Our starting design was a 90-residue minibinder, modelled against the nickel metallochaperone HypA from a Candidatus Bathyarchaeota archaeon.

The target: MRNQKKSSRSILVRKVEEFLSQGRNKFYLREIVEEAHVSLIDAENFFLPLLKEHEVKGFLEVRCPTCEAELGTYKRYPEIPEELFCEFCETEFPRSSEYVEIVLEVVGKFFRATKDFSTFNSKKTHKNGNEQIIERCY

The starting binder: MLSRIWFLELLLNILIEIQKYKAENEGDDEDVELYKEIFLEIIKAVGDGNFEEAYEKIEKLKKLNRSGVLSKEFWDNLLTVVQFLIIFFQ

The two are predicted to dock like this:
Amino acid sequence: MRNQKKSSRSILVRKVEEFLSQGRNKFYLREIVEEAHVSLIDAENFFLPLLKEHEVKGFLEVRCPTCEAELGTYKRYPEIPEELFCEFCETEFPRSSEYVEIVLEVVGKFFRATKDFSTFNSKKTHKNGNEQIIERCY
Amino acid sequence: MLSRIWFLELLLNILIEIQKYKAENEGDDEDVELYKEIFLEIIKAVGDGNFEEAYEKIEKLKKLNRSGVLSKEFWDNLLTVVQFLIIFFQ
């Protein structure tokens, strides 16, 4: 048995912390799997308890199959309209799981940098000559 | 969204274990038939989008793990996938 030192868990923690340090508190599940070079199941095992404990929020983002524009966000798949229209390329298409991405949003205290960053932002006005800060999204 | 094609691969491993168990026991075994019946119920539940039902049936099948070749890790991973389906798709 080999490879205990570089567990997928530690890799995923570091990757999420990296996103947060760049001002991103939201990311696609697919994106983190690809960039961390971990298996999908390892990522799902990592995020499932965080979703259940509300340290991370999950939702769905619909993307146009033609131009990949973001068309909306939904909590669960049945909430997505059965027929969709992309106002950018005028494509009409049915709801399908292949046009949907799972988005994970860090909201809890599990990632200490996120909490500290939020607090820092609220108190930023008392700091002078500050440096850069959180941005949202990817 | 992510493709769930590897979920089908996990279900296929269960089918392979059923076939291995049947071959090793050389004949009809009431446990083999029960195992197959539960597996088919899982496939139907997944196809119908009833992922909570699929979860319950998988737990039942895990308890019947007669061959012992499928690890605890395998079953836990399968249940993790189903829980993601429950959260986002049910």

The binder laid its fourth helix along the target's helical stretch from Ile41 to Lys52, and its tail reached the target's Arg76 and Tyr77. Its first helix leaned on the target's Leu40. Every structure and binding effect I'll describe was computed, so take each as a prediction rather than a measurement. Each mutant was compared with the reference, the best design up to that point.

## Mutant 1: F88M

The binder's Phe88 nestled among the target's Leu51, Gly58, Phe59, Leu60 and Ile102, with a backbone hydrogen bond to Tyr77. F88M likely disfavored complex formation, and strongly. The pose shifted, and methionine lost Phe59, Leu60 and that bond. A flexible chain probably filled this pocket less well than a broad ring.

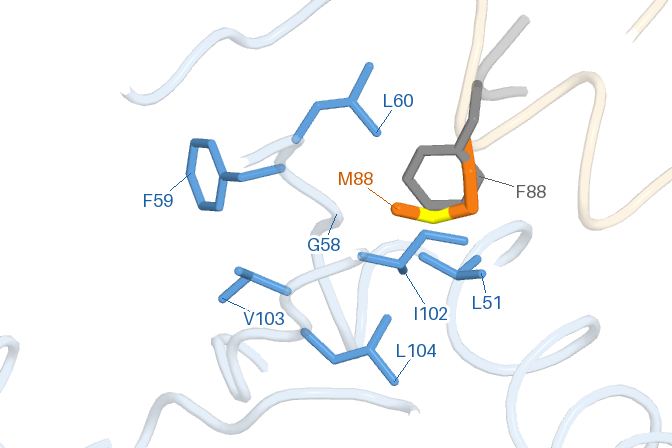
F88M near Leu51, Phe59, Leu60 and Ile102, with the old side chain gray, the new one orange and target residues blue. Each close-up shows one of several predicted models, with close polar atoms joined by dashes; some don't hold up in repeat predictions, and the text doesn't count them.

## Mutant 2: F84K

Phe84 lay against the target's Glu44, Leu48 and Leu51. F84K was expected to lower affinity sharply. No reliable pose emerged, though I suspect a charge sat poorly beside those leucines.

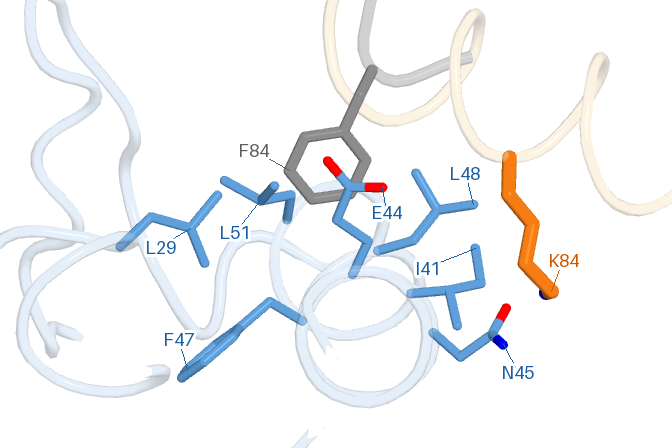
F84K laid onto the earlier pose, near target Glu44, Leu48 and Leu51.

## Mutant 3: T80I

Thr80 touched the target's Ile41, Glu44, Asn45 and Leu48, and hydrogen-bonded to Asn45. From the prediction, I'd call T80I a heavy loser for binding. Isoleucine gave up Ile41 and the hydrogen bond, so the small, hydroxyl-bearing threonine probably suited this partly polar spot better.

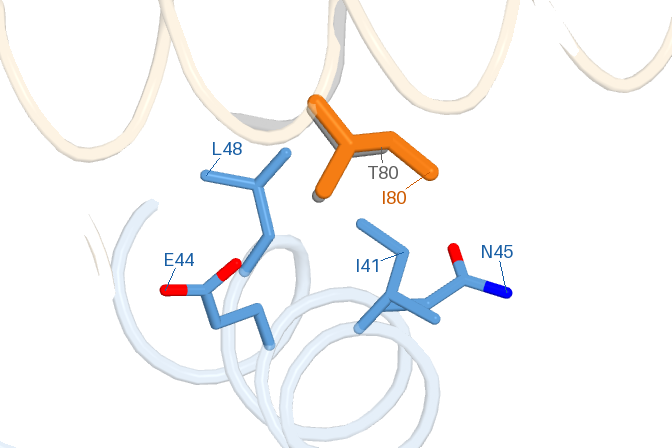
T80I beside target Ile41, Glu44, Asn45 and Leu48.

## Mutant 4: W6H

Trp6, in the first helix, rested on the target's Leu40. With W6H, predicted affinity was gained, and this became the reference. Histidine made no consistent target contact in this model, so the contacts left the gain unexplained.

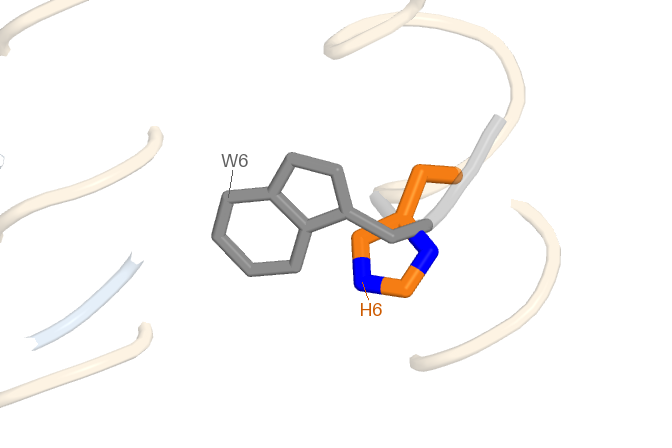
W6H, with the old binder laid onto the new pose and no target residue near enough to draw.

## Mutant 5: I87L

Ile87 touched the target's Leu51. I87L yielded a binder predicted to grip about as firmly as the reference, which stayed in place. Leucine kept the contact, plausibly because it matched isoleucine in size and greasiness.

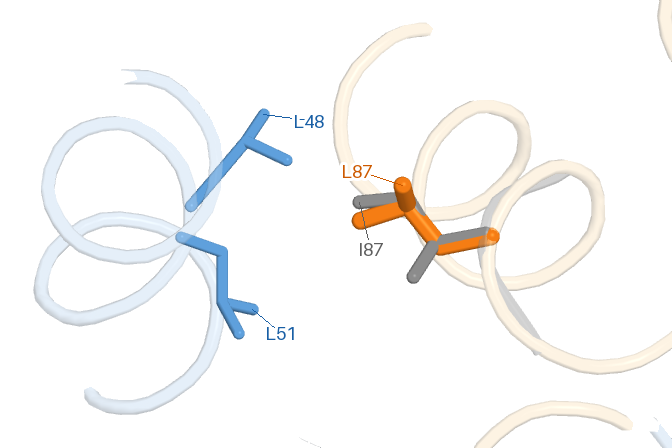
I87L beside target Leu48 and Leu51.

## Mutant 6: F89L

Phe89 sat against the target's Tyr77. With F89L applied, modelled binding was reduced. Leucine still reached Tyr77, but perhaps offered less than one aromatic ring against another.

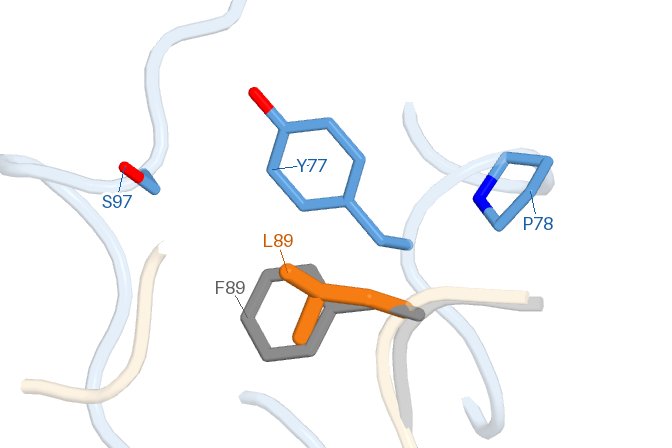
F89L near target Tyr77, Pro78 and Ser97.

## Mutant 7: N77M

The binder's Asn77 touched the target's Ile41 and hydrogen-bonded to Asn45. N77M was predicted to disfavor complex formation. Methionine kept Ile41 but lost the hydrogen bond, a likely cost. The binder's Arg4 picked up target Leu40 and a salt bridge to Glu44, apparently without compensating.

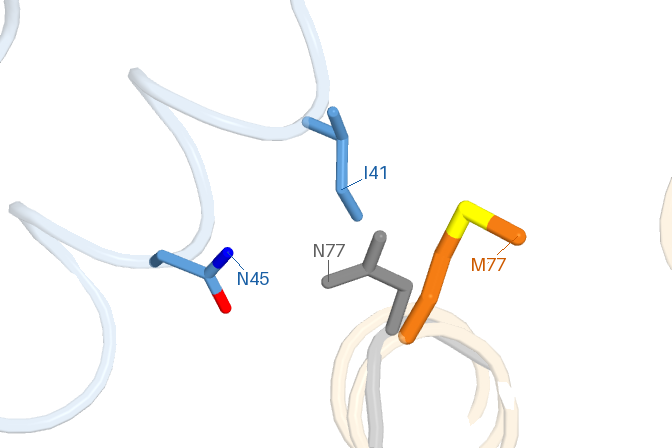
N77M beside target Ile41 and Asn45.

## Mutant 8: M1S

In the current reference, Met1 touched the target's Leu40 and Ile102 and made a backbone hydrogen bond with Val100. M1S was expected to raise affinity, and the reference now carried W6H+M1S. Serine's backbone bonded to the target's Ser97 instead, and the binder's Phe89 also met Ser97. Perhaps a smaller first residue let both ends of the binder settle against that loop.

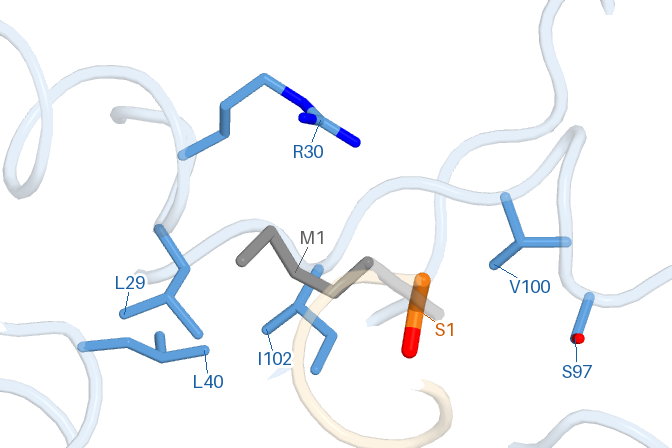
M1S near target Leu40, Ser97, Val100 and Ile102.

## Mutant 9: F89H

Phe89 now touched both Tyr77 and Ser97 on the target. Going by the model, I'd call F89H a big loser for binding. The binder adopted a different pose, with no lasting target contact from histidine. A smaller, polar ring seemed a poor substitute for phenylalanine.

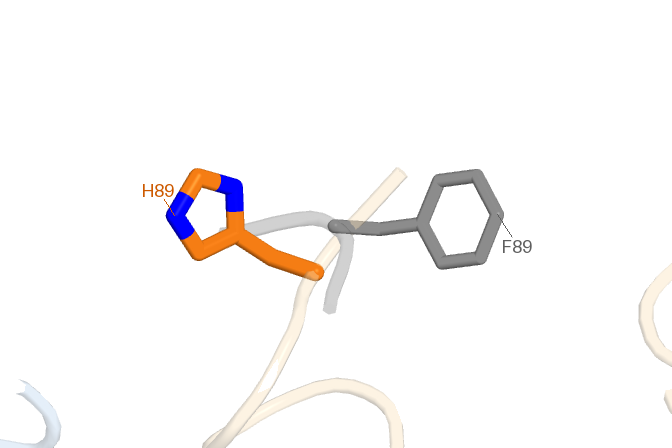
F89H, with the old binder laid onto the new pose and no target residue near enough to draw.

## Mutant 10: Q90G

Gln90, the binder's last residue, made a backbone hydrogen bond to the target's Arg76. As a result of Q90G, some predicted affinity was lost. Glycine only grazed target Arg76 and Pro78, and the binder's Ser1 lost its bond to Ser97. Glycine's flexibility may have loosened the tail.

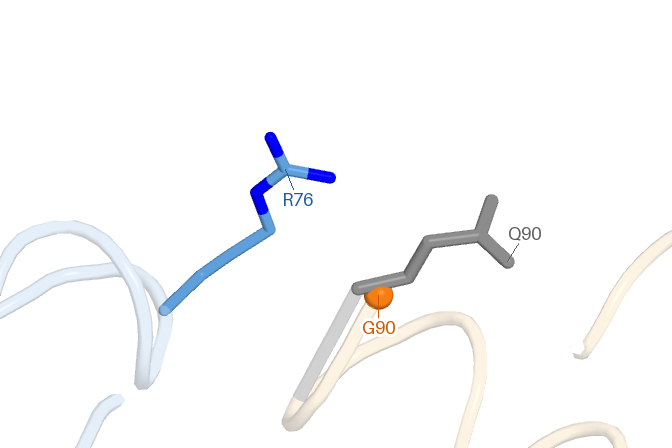
Q90G beside target Arg76.

## Mutant 11: F84L

Back at Phe84, with its contacts to the target's Glu44, Leu48 and Leu51, the mutation was F84L. It yielded a binder predicted to grip far less firmly than the reference. Leucine no longer reached Leu51, suggesting that the site needed the ring's shape as well as its hydrophobicity.

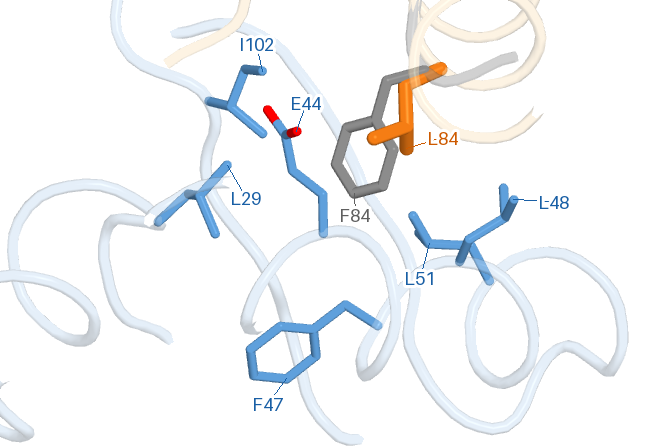
F84L near target Glu44, Leu48 and Leu51.

## Mutant 12: I87Y

I87Y replaced the isoleucine beside the target's Leu51. With it applied, binding was presumably much reduced. Tyrosine kept Leu51 and added the target's Gly58, but the binder's Leu2 left Leu40. The bulky ring may have disturbed how the binder sat.

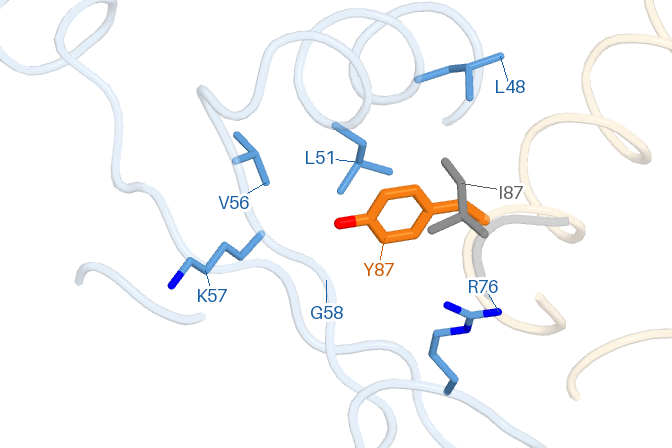
I87Y near target Leu51, Gly58 and Arg76.

## Mutant 13: I87M

I87M altered that same neighbor of the target's Leu51. It likely disfavored complex formation by a wide margin. Methionine still touched Leu51, yet the binder's Leu2 lost target Arg30 and Leu40, and its Ser3 lost a hydrogen bond to Glu44. Taking the substitutions together, I inferred a preference for a compact, branched side chain.

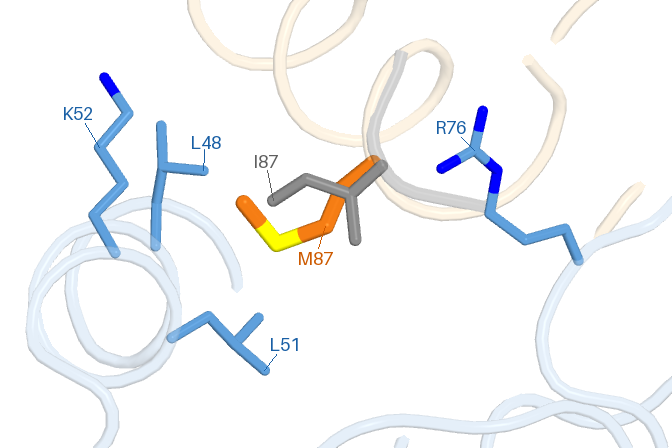
I87M near target Leu48, Leu51 and Lys52.

## Mutant 14: F84P

F84P put proline where the ring had met the target's Glu44, Leu48 and Leu51. It was expected to lower affinity drastically. The model gave no trustworthy pose; proline removed the ring and probably also disrupted the fourth helix.

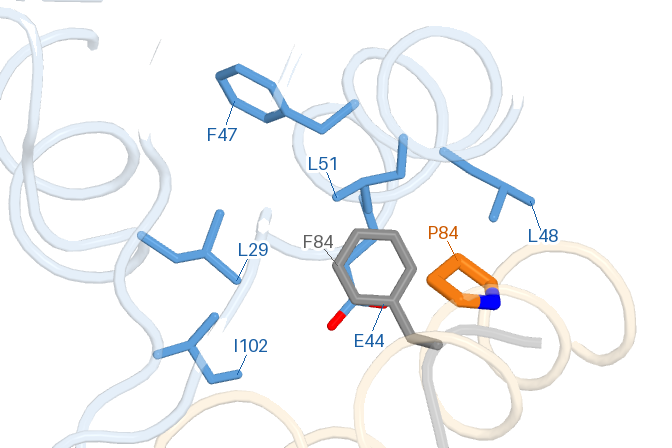
F84P near target Glu44, Leu48 and Leu51.

## Mutant 15: F89I

F89I replaced the ring touching the target's Tyr77 and Ser97. On the computed evidence, I'd call it a severe loser for binding. Isoleucine kept only Tyr77, the pose moved, and the binder's first three residues each lost a contact. Alongside leucine and histidine, this suggested a need for a large, nonpolar ring.

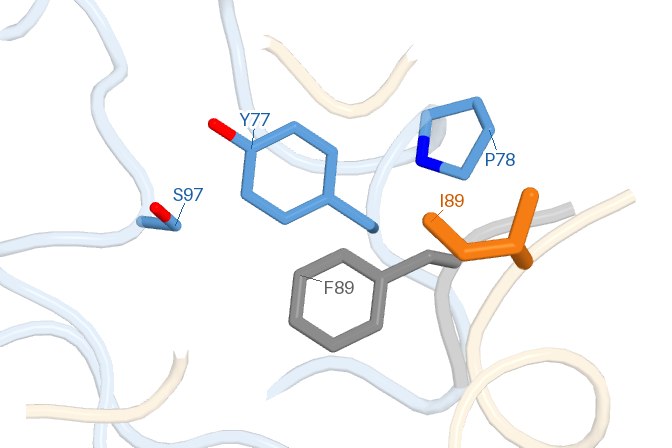
F89I near target Tyr77, Pro78 and Ser97.

## Mutant 16: S3L

Ser3 hydrogen-bonded to the target's Glu44. As a result of S3L, a great deal of predicted affinity was lost. Leucine met the target's Ile102 instead, while the binder's Ser1 lost Ser97 and its His6 lost Ile41, a contact it had in this reference. Without the hydroxyl, the first helix may have lost a tether.

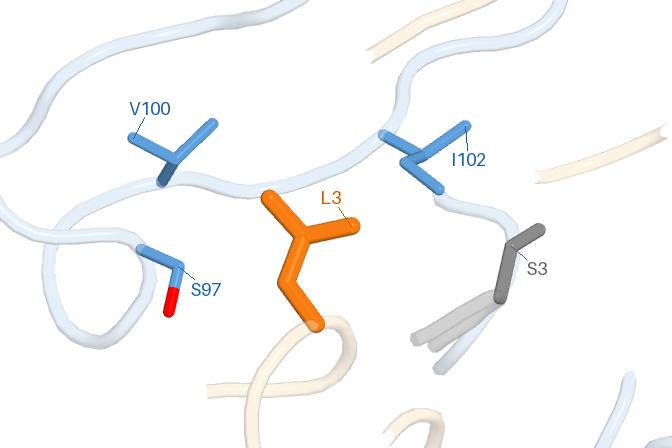
S3L, with the old binder laid onto the new pose, near target Ser97, Val100 and Ile102.

## Mutant 17: L79A

Leu79, in the fourth helix, had no regular contact with the target. L79A yielded a binder modelled to grip much less firmly than the reference. Alanine had no such contact either, but the binder's Ser1 and Phe89 lost target Ser97, and its Ser3 lost Glu44. The effect looked indirect, perhaps through the binder's own packing.

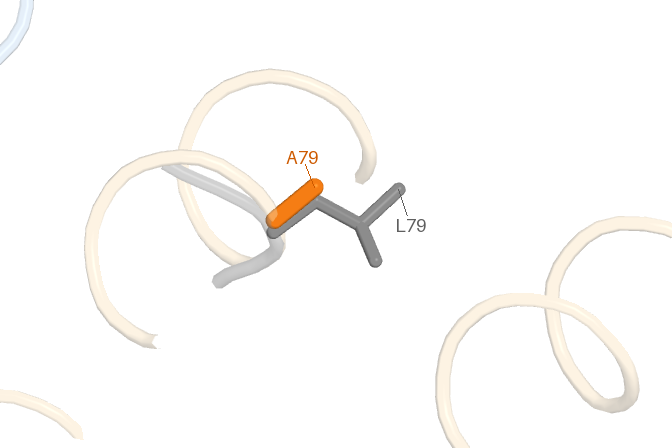
L79A, with no target residue near enough to draw.

## Mutant 18: F84Y

F84Y added a hydroxyl to the ring lying against the target's Glu44, Leu48 and Leu51. With it applied, predicted binding was greatly reduced. Tyrosine traded Leu51 for the target's Leu29 and Ile102, while the binder's Ser3 lost Glu44 and its His6 lost Ile41. The hydroxyl probably pushed the ring out of its preferred seat.

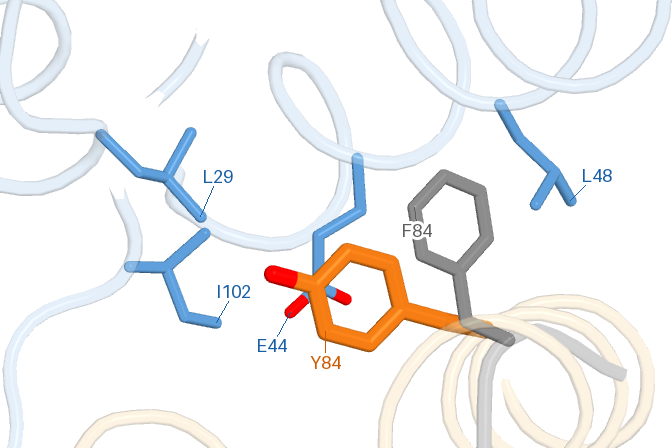
F84Y, with the old binder laid onto the new pose, near target Leu29, Glu44, Leu48 and Ile102.

## What this target wanted

The best design was W6H+M1S, with a confidently modelled interface and better predicted binding than the start.

Its sequence: SLSRIHFLELLLNILIEIQKYKAENEGDDEDVELYKEIFLEIIKAVGDGNFEEAYEKIEKLKKLNRSGVLSKEFWDNLLTVVQFLIIFFQ

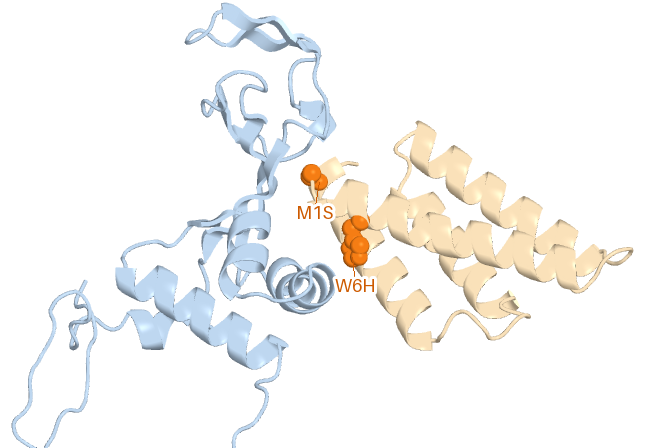
The final complex, with the target pale blue, the binder pale orange and the changed side chains as orange spheres.

So what did the predictions favor? First, phenylalanine at binder positions 84, 88 and 89, against the target's hydrophobic surface around Leu48, Leu51, Leu60, Ile102 and Tyr77. Every replacement tried there fared worse, even tyrosine at 84. Position 87 suited isoleucine or leucine beside the target's Leu51.

Second, they favored polar partners around that surface: the binder's Asn77 and Thr80 for target Asn45, and its Ser3 for Glu44. The binder's Gln83 also bonded to Lys52, though it was never varied. Serine beat methionine at position 1, and histidine beat tryptophan at 6; in the final model, His6 touched the target's Leu40 and Ile41 and hydrogen-bonded to Glu44.

Finally, the predictions argued against swapping the hydrogen-bonding side chains at 3, 77 and 80 for greasy ones, lengthening the side chain at 87, ending the chain in glycine, or trimming Leu79 merely because it made no steady contact with the target.